Mutating a nanobody against the molybdopterin synthase sulfur carrier subunit

The nanobody covers a mostly helical surface of its target, where hydrophobic side chains lie beside a loop bearing a histidine and two acidic residues. The target is the molybdopterin synthase sulfur carrier subunit from the Terrabacteria group.

Target sequence: MVTLRLFASVREIAGQNQIDFHAQTVGEVIQLAVEKFGTDFASILPVCRIWVNGNPAHEDDEVFDGDEVAILPPVSGGA

Starting nanobody: QVQLQESGGGLVQAGGSLRLSCAASGNTSILVNMGWYRQAPGKEREFVAAISRGGNTLYADSVKGRFTISRDNAKNTVYLQMNSLKPEDTAVYYCASLASGYWGQGTQVTVSS

A model of the two together, with the target as the first chain:
């Protein structure tokens, strides 16, 4: 299981701060999240950064059981 | 490094059709989830459609049934078939990676009544 962590405006759109997926790549985590959370999530996703275990990541990066994928909206001020 | 280039925009009468293409070059292996966004003058950018590498799709409600997103992974190209076009579809259309931060320069679509 891979844990997707959701912060700030991303958490608000998703309605939760995390979700577990079965996935083998970052891109699969993103695909599953888009399917789960819908078009509002897809609208903000391109301005977010993606991290795996605290490090910048690419969609083709592999993920393994226990990994944390984070979707981080831009830091623009205000909550 | 990835570059995205849109093409196929133009002027079309209401009820008409256009097919947009988005050609990707460079390290395209990182382009797993791709999409189309659009921005009309004076409006915020909005989501149009998305497609995964495996072919799963998602559409904005305003375009469902009229637009079809597709991709040809061998050509590294994503398409947007736009049918039954309305003046409200007038916008600059952008191809983008959903999660990798790459955007095309945009192609203008203008639908006249």
């Amino acid at each position: 299981m891979v844990t997707l962590r959701l912060f700030a405006s991303v958490r608000e759109i998703a309605g939760q701060n995390q979700i577990d997926f079965h996935a083998q790549t970052v891109g699969e985590v993103i695909q599953l999240a888009v399917e789960k959370f819908g078009t509002d999530f897809a609208s903000i996703l391109p301005v977010c950064r993606i991290w795996v275990n605290g490090n910048p990541a690419h969609e083709d990066d592999e993920v393994f059981d226990g990994d944390e994928v984070a979707i981080l909206p831009p830091v623009s001020g205000g909550a | 490094q990835v570059q995205l280039q849109e093409s196929g925009g133009g002027l079309v009468q209401a009820g008409g059709s256009l097919r947009l293409s988005c050609a990707a070059s460079g390290n395209t292996s990182i382009l797993v989830n791709m999409g189309w966004y659009r921005q009309a003058p004076g409006k915020e950018r909005e989501f149009v459609a998305a497609i995964s590498r495996g072919g799963n799709t998602l559409y904005a409600d305003s375009v469902k049934g009229r637009f079809t997103i597709s991709r040809d992974n061998a050509k590294n190209t994503v398409y947007l078939q736009m049918n039954s076009l309305k003046p409200e579809d007038t916008a600059v259309y952008y191809c983008a990676s959903l999660a990798s931060g790459y955007w095309g320069q945009g192609t203008q679509v203008t639908v006249s009544s």

Every structure here is predicted, and every change in binding is a model's estimate, not a measurement. Numbering runs sequentially along each chain, without an antibody scheme. Target residues are marked as such, and all others belong to the nanobody.

At the start, CDR1 meets the target's His58, Glu59 and Asp60 loop, while CDR2 lies along target Gln31 to Thr39. CDR3 rests on target Ile30, Leu45 and Ile50, and framework aromatics cover the area around target Ala42 and Pro46. Each mutant is made from the best design so far, called the incumbent, and compared with it.

1. How do Val32→Arg in CDR1 and Gly54→Ala in CDR2 fare? Result: The mutant scores above the starting design and becomes the incumbent. Arg32 keeps valine's contacts with target Gly27 and Glu59, reaches target Asp60, and hydrogen-bonds to target Glu59 through its backbone, as Asn33 now does too. Ala54 only grazes target Gln31. A long, positive side chain plausibly suits the acidic loop, though neither mutation is tested alone.

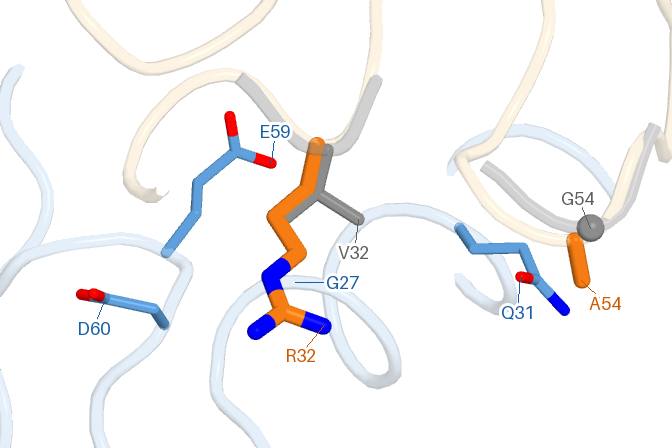
Val32→Arg and Gly54→Ala, with old side chains gray, new ones orange, and target Gly27, Gln31, Glu59 and Asp60 blue. Here and below, any dashes link polar atoms that lie close in one sampled model; only those that persist from model to model count as bonds in the text.

2. What follows from Ile30→Arg in CDR1 and Asn56→Ser in CDR2? Result: This pair scores above the incumbent and is carried forward. Arg30 lies against target His58 as isoleucine does, but adds a hydrogen bond. Where Asn56 skims target Gln31 and Glu35, Ser56 rests on the former and hydrogen-bonds to the latter. Either polar contact could contribute.

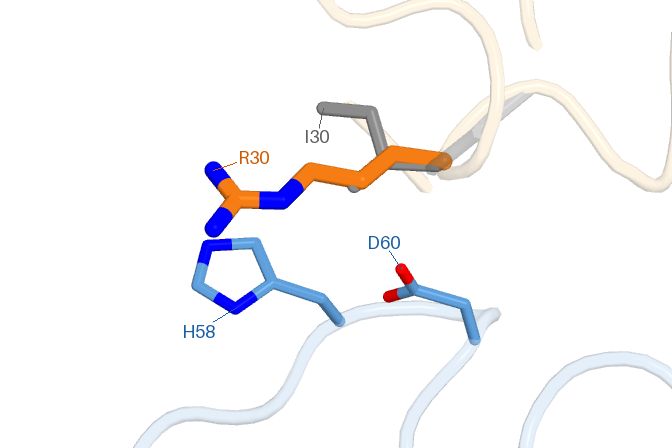
Ile30→Arg beside target His58 and Asp60.

3. What do Ser97→Tyr and Gly101→Asp do in CDR3? Result: They score far below the incumbent. Tyr97 stays marginal to target Pro46, while Asp101 gains a backbone hydrogen bond to it. In CDR1, Ser29 loses its bond to target Asp60 and Arg30 leaves target His58, which may outweigh that gain.

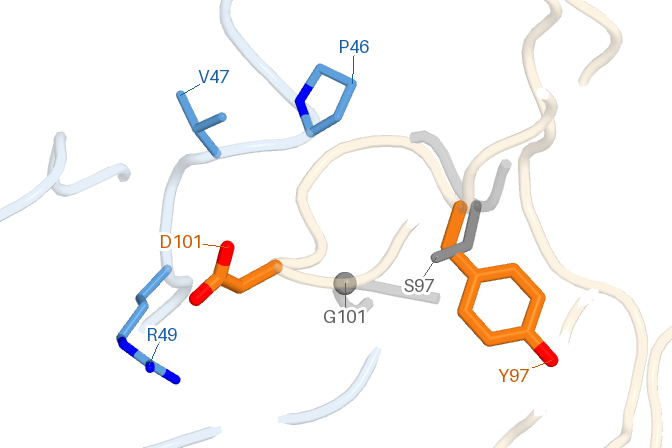
Ser97→Tyr and Gly101→Asp near target Pro46, Val47 and Arg49.

4. How does Arg30→Phe in CDR1 combine with Leu58→Phe in CDR2? Result: The mutant scores far below the incumbent. Phe30, whose side chain cannot hydrogen-bond, leaves target His58 for Asp60. Phe58 keeps target Val34 and Gly38 but loses target Thr39. Ser29 and Arg32 also lose bonds to the acidic loop, suggesting a looser CDR1.

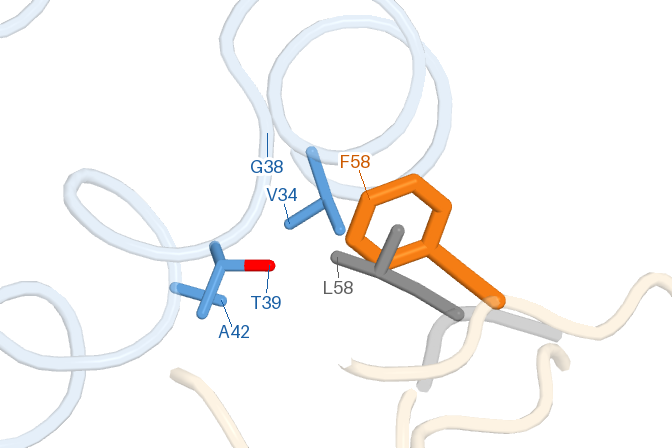
Leu58→Phe with target Val34, Gly38, Thr39 and Ala42.

5. What about Arg30→Leu in CDR1 with Ala99→Ser in CDR3? Result: Together they score below the incumbent. Leu30 touches target His58 without arginine's hydrogen bond. Ser99 gains a bond to target Glu59 and contact with target Leu45, but Ser100 and Leu98 respectively lose those same interactions, so CDR3 seems only to trade contacts.

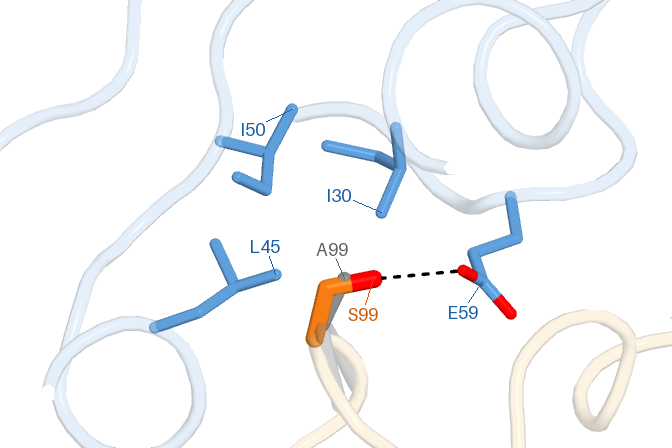
Ala99→Ser among target Ile30, Leu45, Ile50 and Glu59.

6. What happens with Asn33→Arg in CDR1 and Ala99→Phe in CDR3? Result: The pair scores far below the incumbent. Arg33 forms a salt bridge with target Glu59 but gives up target Ile30, and Phe99 extends beyond alanine's contacts to target Leu45, Pro46, Cys48 and Arg49. The nanobody shifts, perhaps to fit the bulk, and Ser29 and Arg30 lose their hold on the target loop. New local contacts can come at a cost elsewhere.

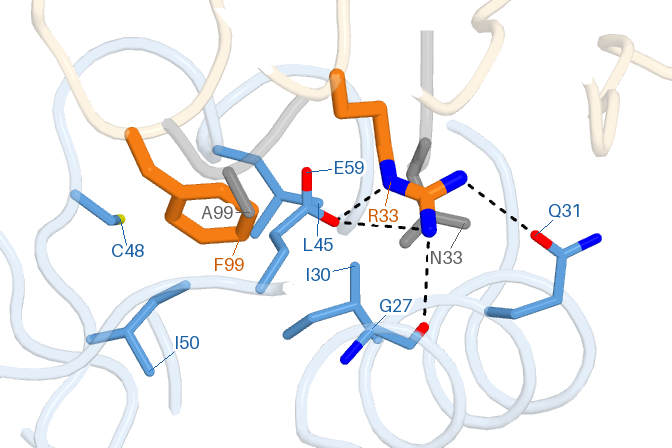
Asn33→Arg and Ala99→Phe with target Gly27, Ile30, Gln31, Leu45, Ile50 and Glu59.

7. Where do Arg32→His in CDR1 and Leu98→Ala in CDR3 land? Result: They score below the incumbent. His32 retains target Gly27 and Glu59 but lacks arginine's backbone bond and its contact with target Asp60. Ala98 still touches target Leu45, so the shorter reach at position 32 is the more visible possible cause.

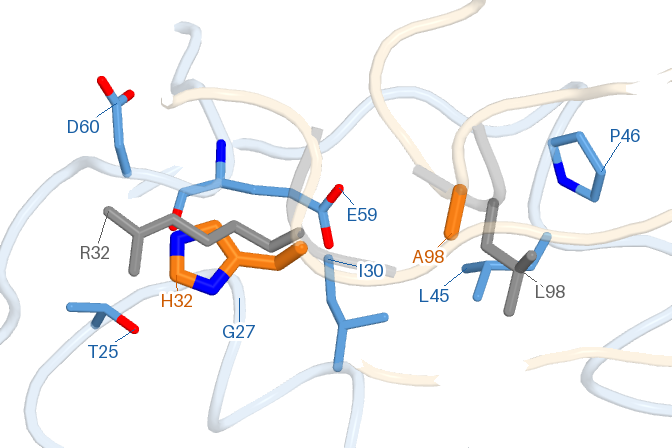
Arg32→His and Leu98→Ala with target Gly27, Leu45, Glu59 and Asp60.

8. How do Leu31→Tyr, Ser56→Ile and Gly101→Pro, one in each CDR, compare? Result: This mutant scores far below the incumbent. Tyr31 loses leucine's faint touch on target Glu59, Ile56 meets target Glu35 without serine's hydrogen bond, and Pro101 remains peripheral. Arg30 and Arg32 also lose bonds to the target loop, so the cost may be spread across CDR1 and CDR2.

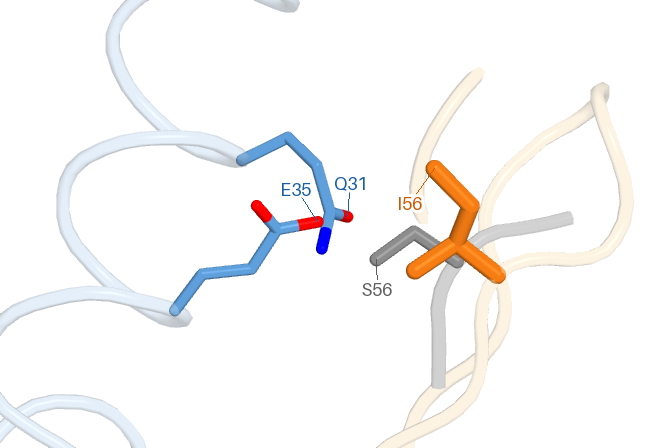
Ser56→Ile beside target Gln31 and Glu35.

9. What comes of Asn33→His in CDR1, Ala54→Gln in CDR2 and Ala99→Glu in CDR3? Result: The trio scores far below the incumbent. The model cannot place it reliably, so its contacts are unknown. In the incumbent, Asn33 bonds to target Gly27 and Glu59, and Ala99 sits against target Ile30, Ile50 and Glu59. Glutamate probably fits poorly between hydrophobic groups and another acid.

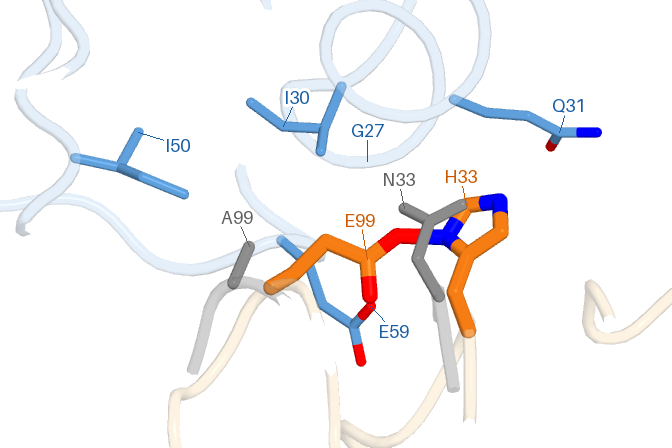
Asn33→His and Ala99→Glu with target Gly27, Ile30, Gln31, Ile50 and Glu59.

10. What is the effect of Arg32→Gln, Ser56→Arg and Leu98→Tyr across the CDRs? Result: The combination scores far below the incumbent. Arg56 makes a salt bridge with target Glu35, Arg30 makes one with target Asp60, and Tyr98 adds target Val34 and Pro46. However, Gln32 keeps only target Glu59, while Asn33, Leu58 and Ala99 lose target Ile30, Val34 and Ile50 respectively. The charge pairs apparently cannot replace that close fit.

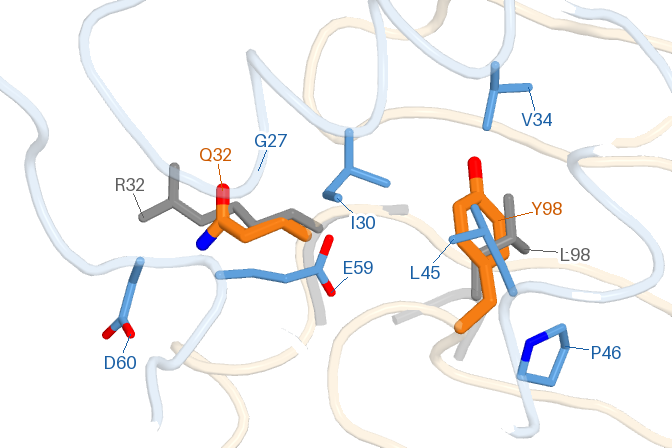
Arg32→Gln and Leu98→Tyr with target Val34, Leu45, Pro46, Glu59 and Asp60.

11. How does CDR3 take Ala99→Ser, Ser100→Val and Gly101→Pro? Result: The mutant scores far below the incumbent. The hydrogen bond to target Glu59 passes from position 100 to Ser99, Val100 makes no lasting contact, and Pro101 only brushes target Pro46, as glycine does. These modest differences do not explain so large a drop.

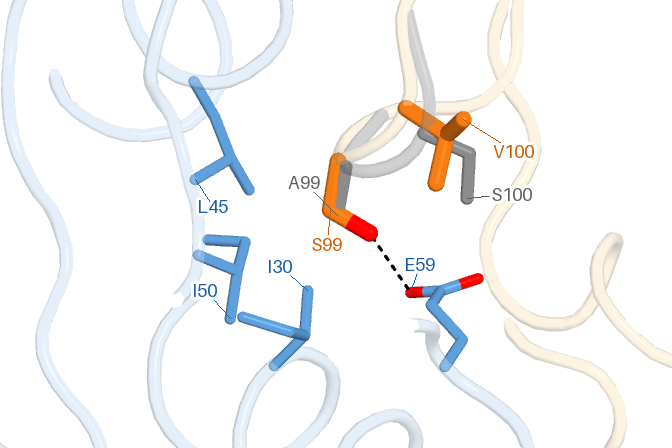
Ala99→Ser and Ser100→Val near target Ile30, Leu45, Ile50 and Glu59.

12. What do Leu31→Tyr and Arg32→Asn do in CDR1? Result: They score far below the incumbent. Tyr31, like leucine, hardly meets target Glu59. Asn32 keeps target Gly27 but no longer reaches the acidic loop, a likely part of the cost. Ala99 also leaves target Ile50, and Ser100 loses its bond to target Glu59.

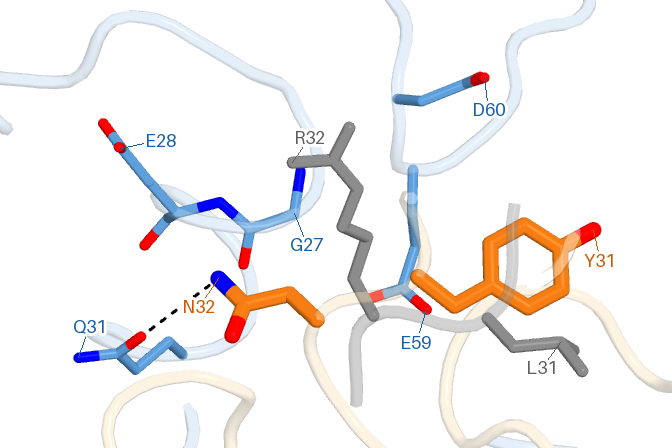
Leu31→Tyr and Arg32→Asn near target Gly27, Glu59 and Asp60.

13. How do the reversions Arg30→Ile and Ala54→Gly fare alongside Ala99→Val in CDR3? Result: This set scores below the incumbent. Ile30 lacks the bond to target His58, and Gly54 gives up a light touch on target Gln31. Val99 adds target Leu45 and Gly101 bonds to target Pro46, but Ser100 releases target Glu59. The lost bonds may matter more than the gains.

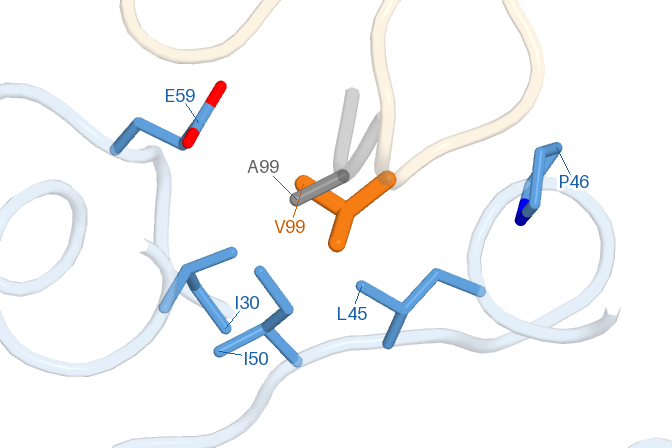
Ala99→Val among target Ile30, Leu45, Pro46, Ile50 and Glu59.

14. What about Ser29→Arg and Arg30→Asp in CDR1, with Ala99→Val in CDR3? Result: The mutant scores above the incumbent and replaces it. Whereas Ser29 bonds only to target Asp60, Arg29 bonds to target His58 and pairs its backbone with that of target Glu59 and Asp60. Asp30 preserves the bond to target His58 and adds one to the backbone of target Glu59, despite their like charges. Leu31 gains a backbone bond to that glutamate as Ser100 loses its own bond, and Arg32 forms a salt bridge with target Asp60. Val99 has the same partners as alanine, so the richer CDR1 network is the likelier explanation, though no mutation is isolated.

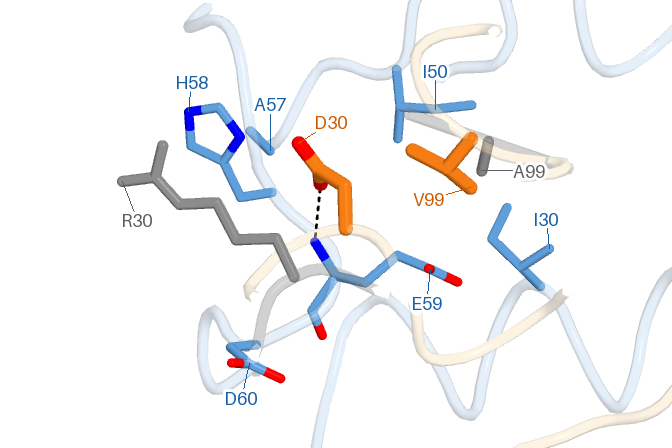
Arg30→Asp and Ala99→Val with target Ile30, Ile50, His58, Glu59 and Asp60.

15. What follows from Arg29→Lys, Leu58→Arg and Leu98→Ala, one per CDR? Result: They score far below the incumbent. No trustworthy arrangement of the complex emerges, so any explanation is tentative. The mutations disturb the loop-binding Arg29, put a charge where Leu58 covers target Val34, Gly38 and Thr39, and shrink the side chain facing target Leu45.

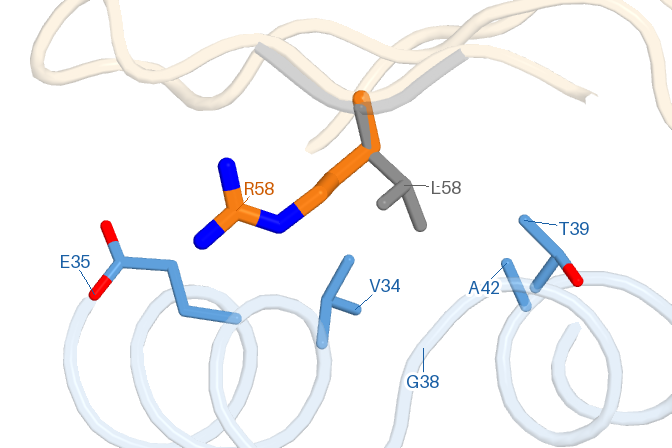
Leu58→Arg, overlaid on the incumbent's pose, near target Val34, Glu35, Gly38 and Thr39.

16. Where do Arg29→Ala in CDR1 and Gly101→Ser in CDR3 land? Result: The pair scores far below the incumbent. Ala29 retains only a glancing contact with target Asp60, and Leu31 loses its bond to target Glu59. Ser101 gains a bond to the backbone of target Pro46. Even the backbone bonds of CDR1 may depend on a sizeable side chain at position 29.

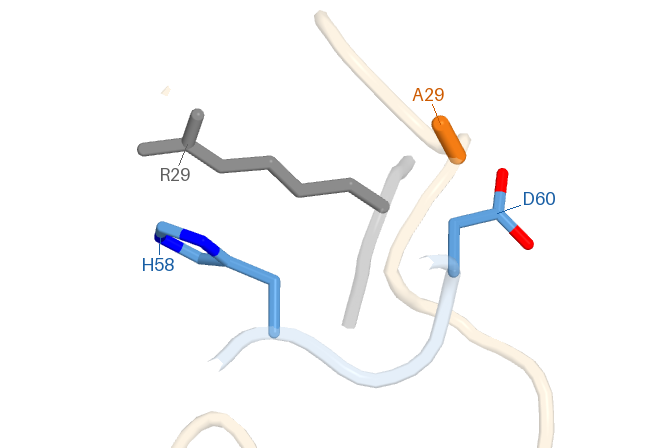
Arg29→Ala beside target His58 and Asp60.

17. What happens with Tyr59→Phe in CDR2 and Ser97→Ile in CDR3? Result: This mutant scores far below the incumbent. Both positions sit at the fringe of the interface before and after, so their own contacts do not explain it. Tyr37 gains contact with target Ala42 and Ser43 while Arg29 loses its backbone pairing with the target loop, suggesting an indirect effect.

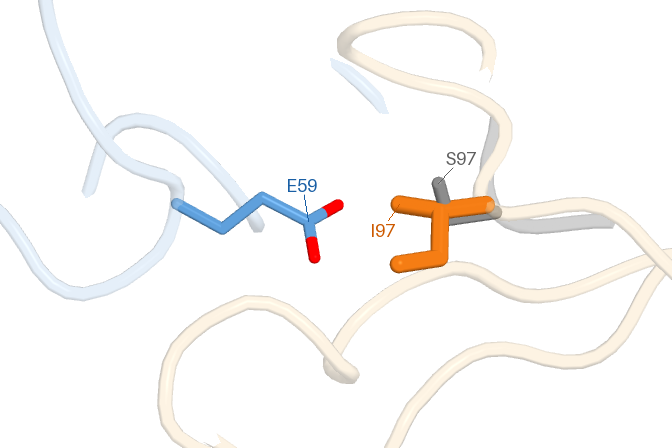
Ser97→Ile near target Glu59.

18. How does CDR1 take Arg29→His and Arg32→His? Result: The histidines score below the incumbent. His29 keeps the backbone pairing but bonds to target Asp60 in place of target His58. His32 gains a bond to target Gln31 but loses target Thr25 and the salt bridge with target Asp60. Arg53 takes over that bridge, seemingly without fully compensating.

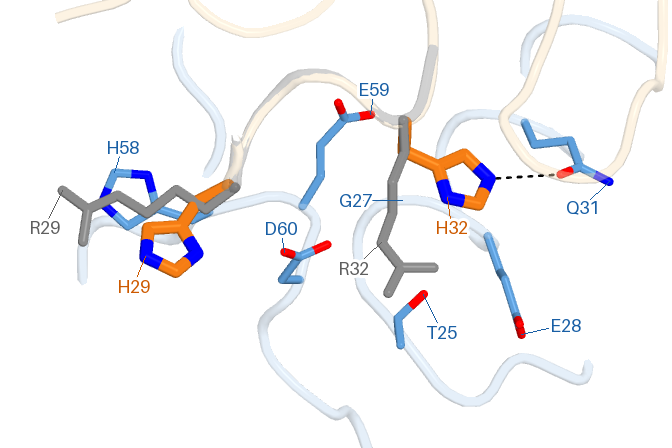
Arg29→His and Arg32→His with target Thr25, Gln31, His58, Glu59 and Asp60.

19. What comes of Leu31→Val in CDR1 and Ser100→Gly in CDR3? Result: The mutant scores far below the incumbent. Val31 lacks leucine's backbone bond to target Glu59, and Gly100 loses a faint touch on target Pro46. Arg29 also loses its bond to target His58, and Arg32 leaves target Gly27. Valine branches close to the backbone and may reshape CDR1, although glycine's flexibility could contribute too.

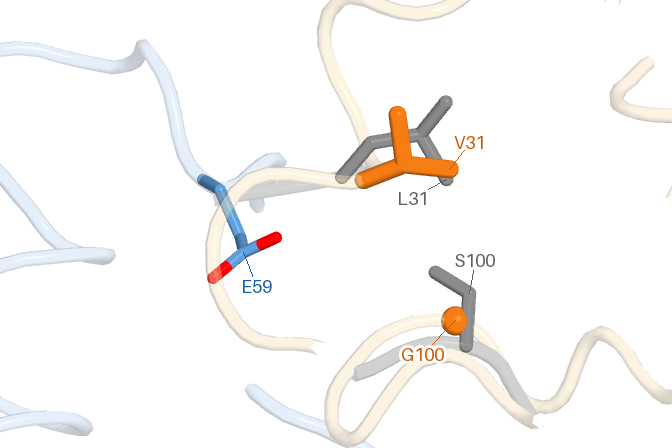
Leu31→Val and Ser100→Gly near target Glu59.

The best design overall is mutant 14, which scores far above the start and has a confidently predicted interface. Relative to the start, it carries Ser29→Arg, Ile30→Asp, Val32→Arg, Gly54→Ala, Asn56→Ser and Ala99→Val.

Final nanobody: QVQLQESGGGLVQAGGSLRLSCAASGNTRDLRNMGWYRQAPGKEREFVAAISRAGSTLYADSVKGRFTISRDNAKNTVYLQMNSLKPEDTAVYYCASLVSGYWGQGTQVTVSS

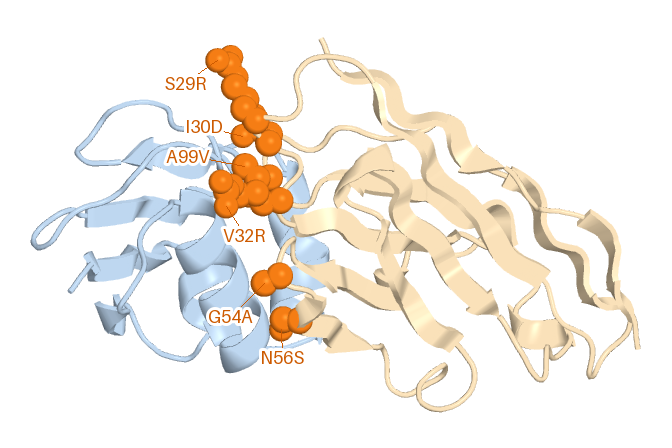
The final complex, with the target pale blue, the nanobody pale orange and side chains that differ from the start as orange spheres.

The predictions favor a CDR1 that hydrogen-bonds along target His58, Glu59 and Asp60 through both backbone and side chains. That means arginine at positions 29 and 32, a hydrogen-bonding partner for target His58 at position 30, where either charge can serve, and retention of Leu31 and Asn33.

Elsewhere they favor a small polar Ser56 beside target Gln31 and Glu35, leucines at 58 and 98 against target Val34 and Leu45, and a compact alanine or valine at 99 against target Ile30 and Ile50. Framework Tyr37, Phe47 and Trp103, never mutated, complete the interface.

Because the mutations come in groups, each preference is an inference. The predictions disfavor mutants with hydrophobic residues at 30, shorter ones at 32, bulk or charge at 33 and 99, or replacements for Ser97 and Gly101. Above all, they disfavor gaining a local contact at the expense of CDR1's hold on the acidic loop.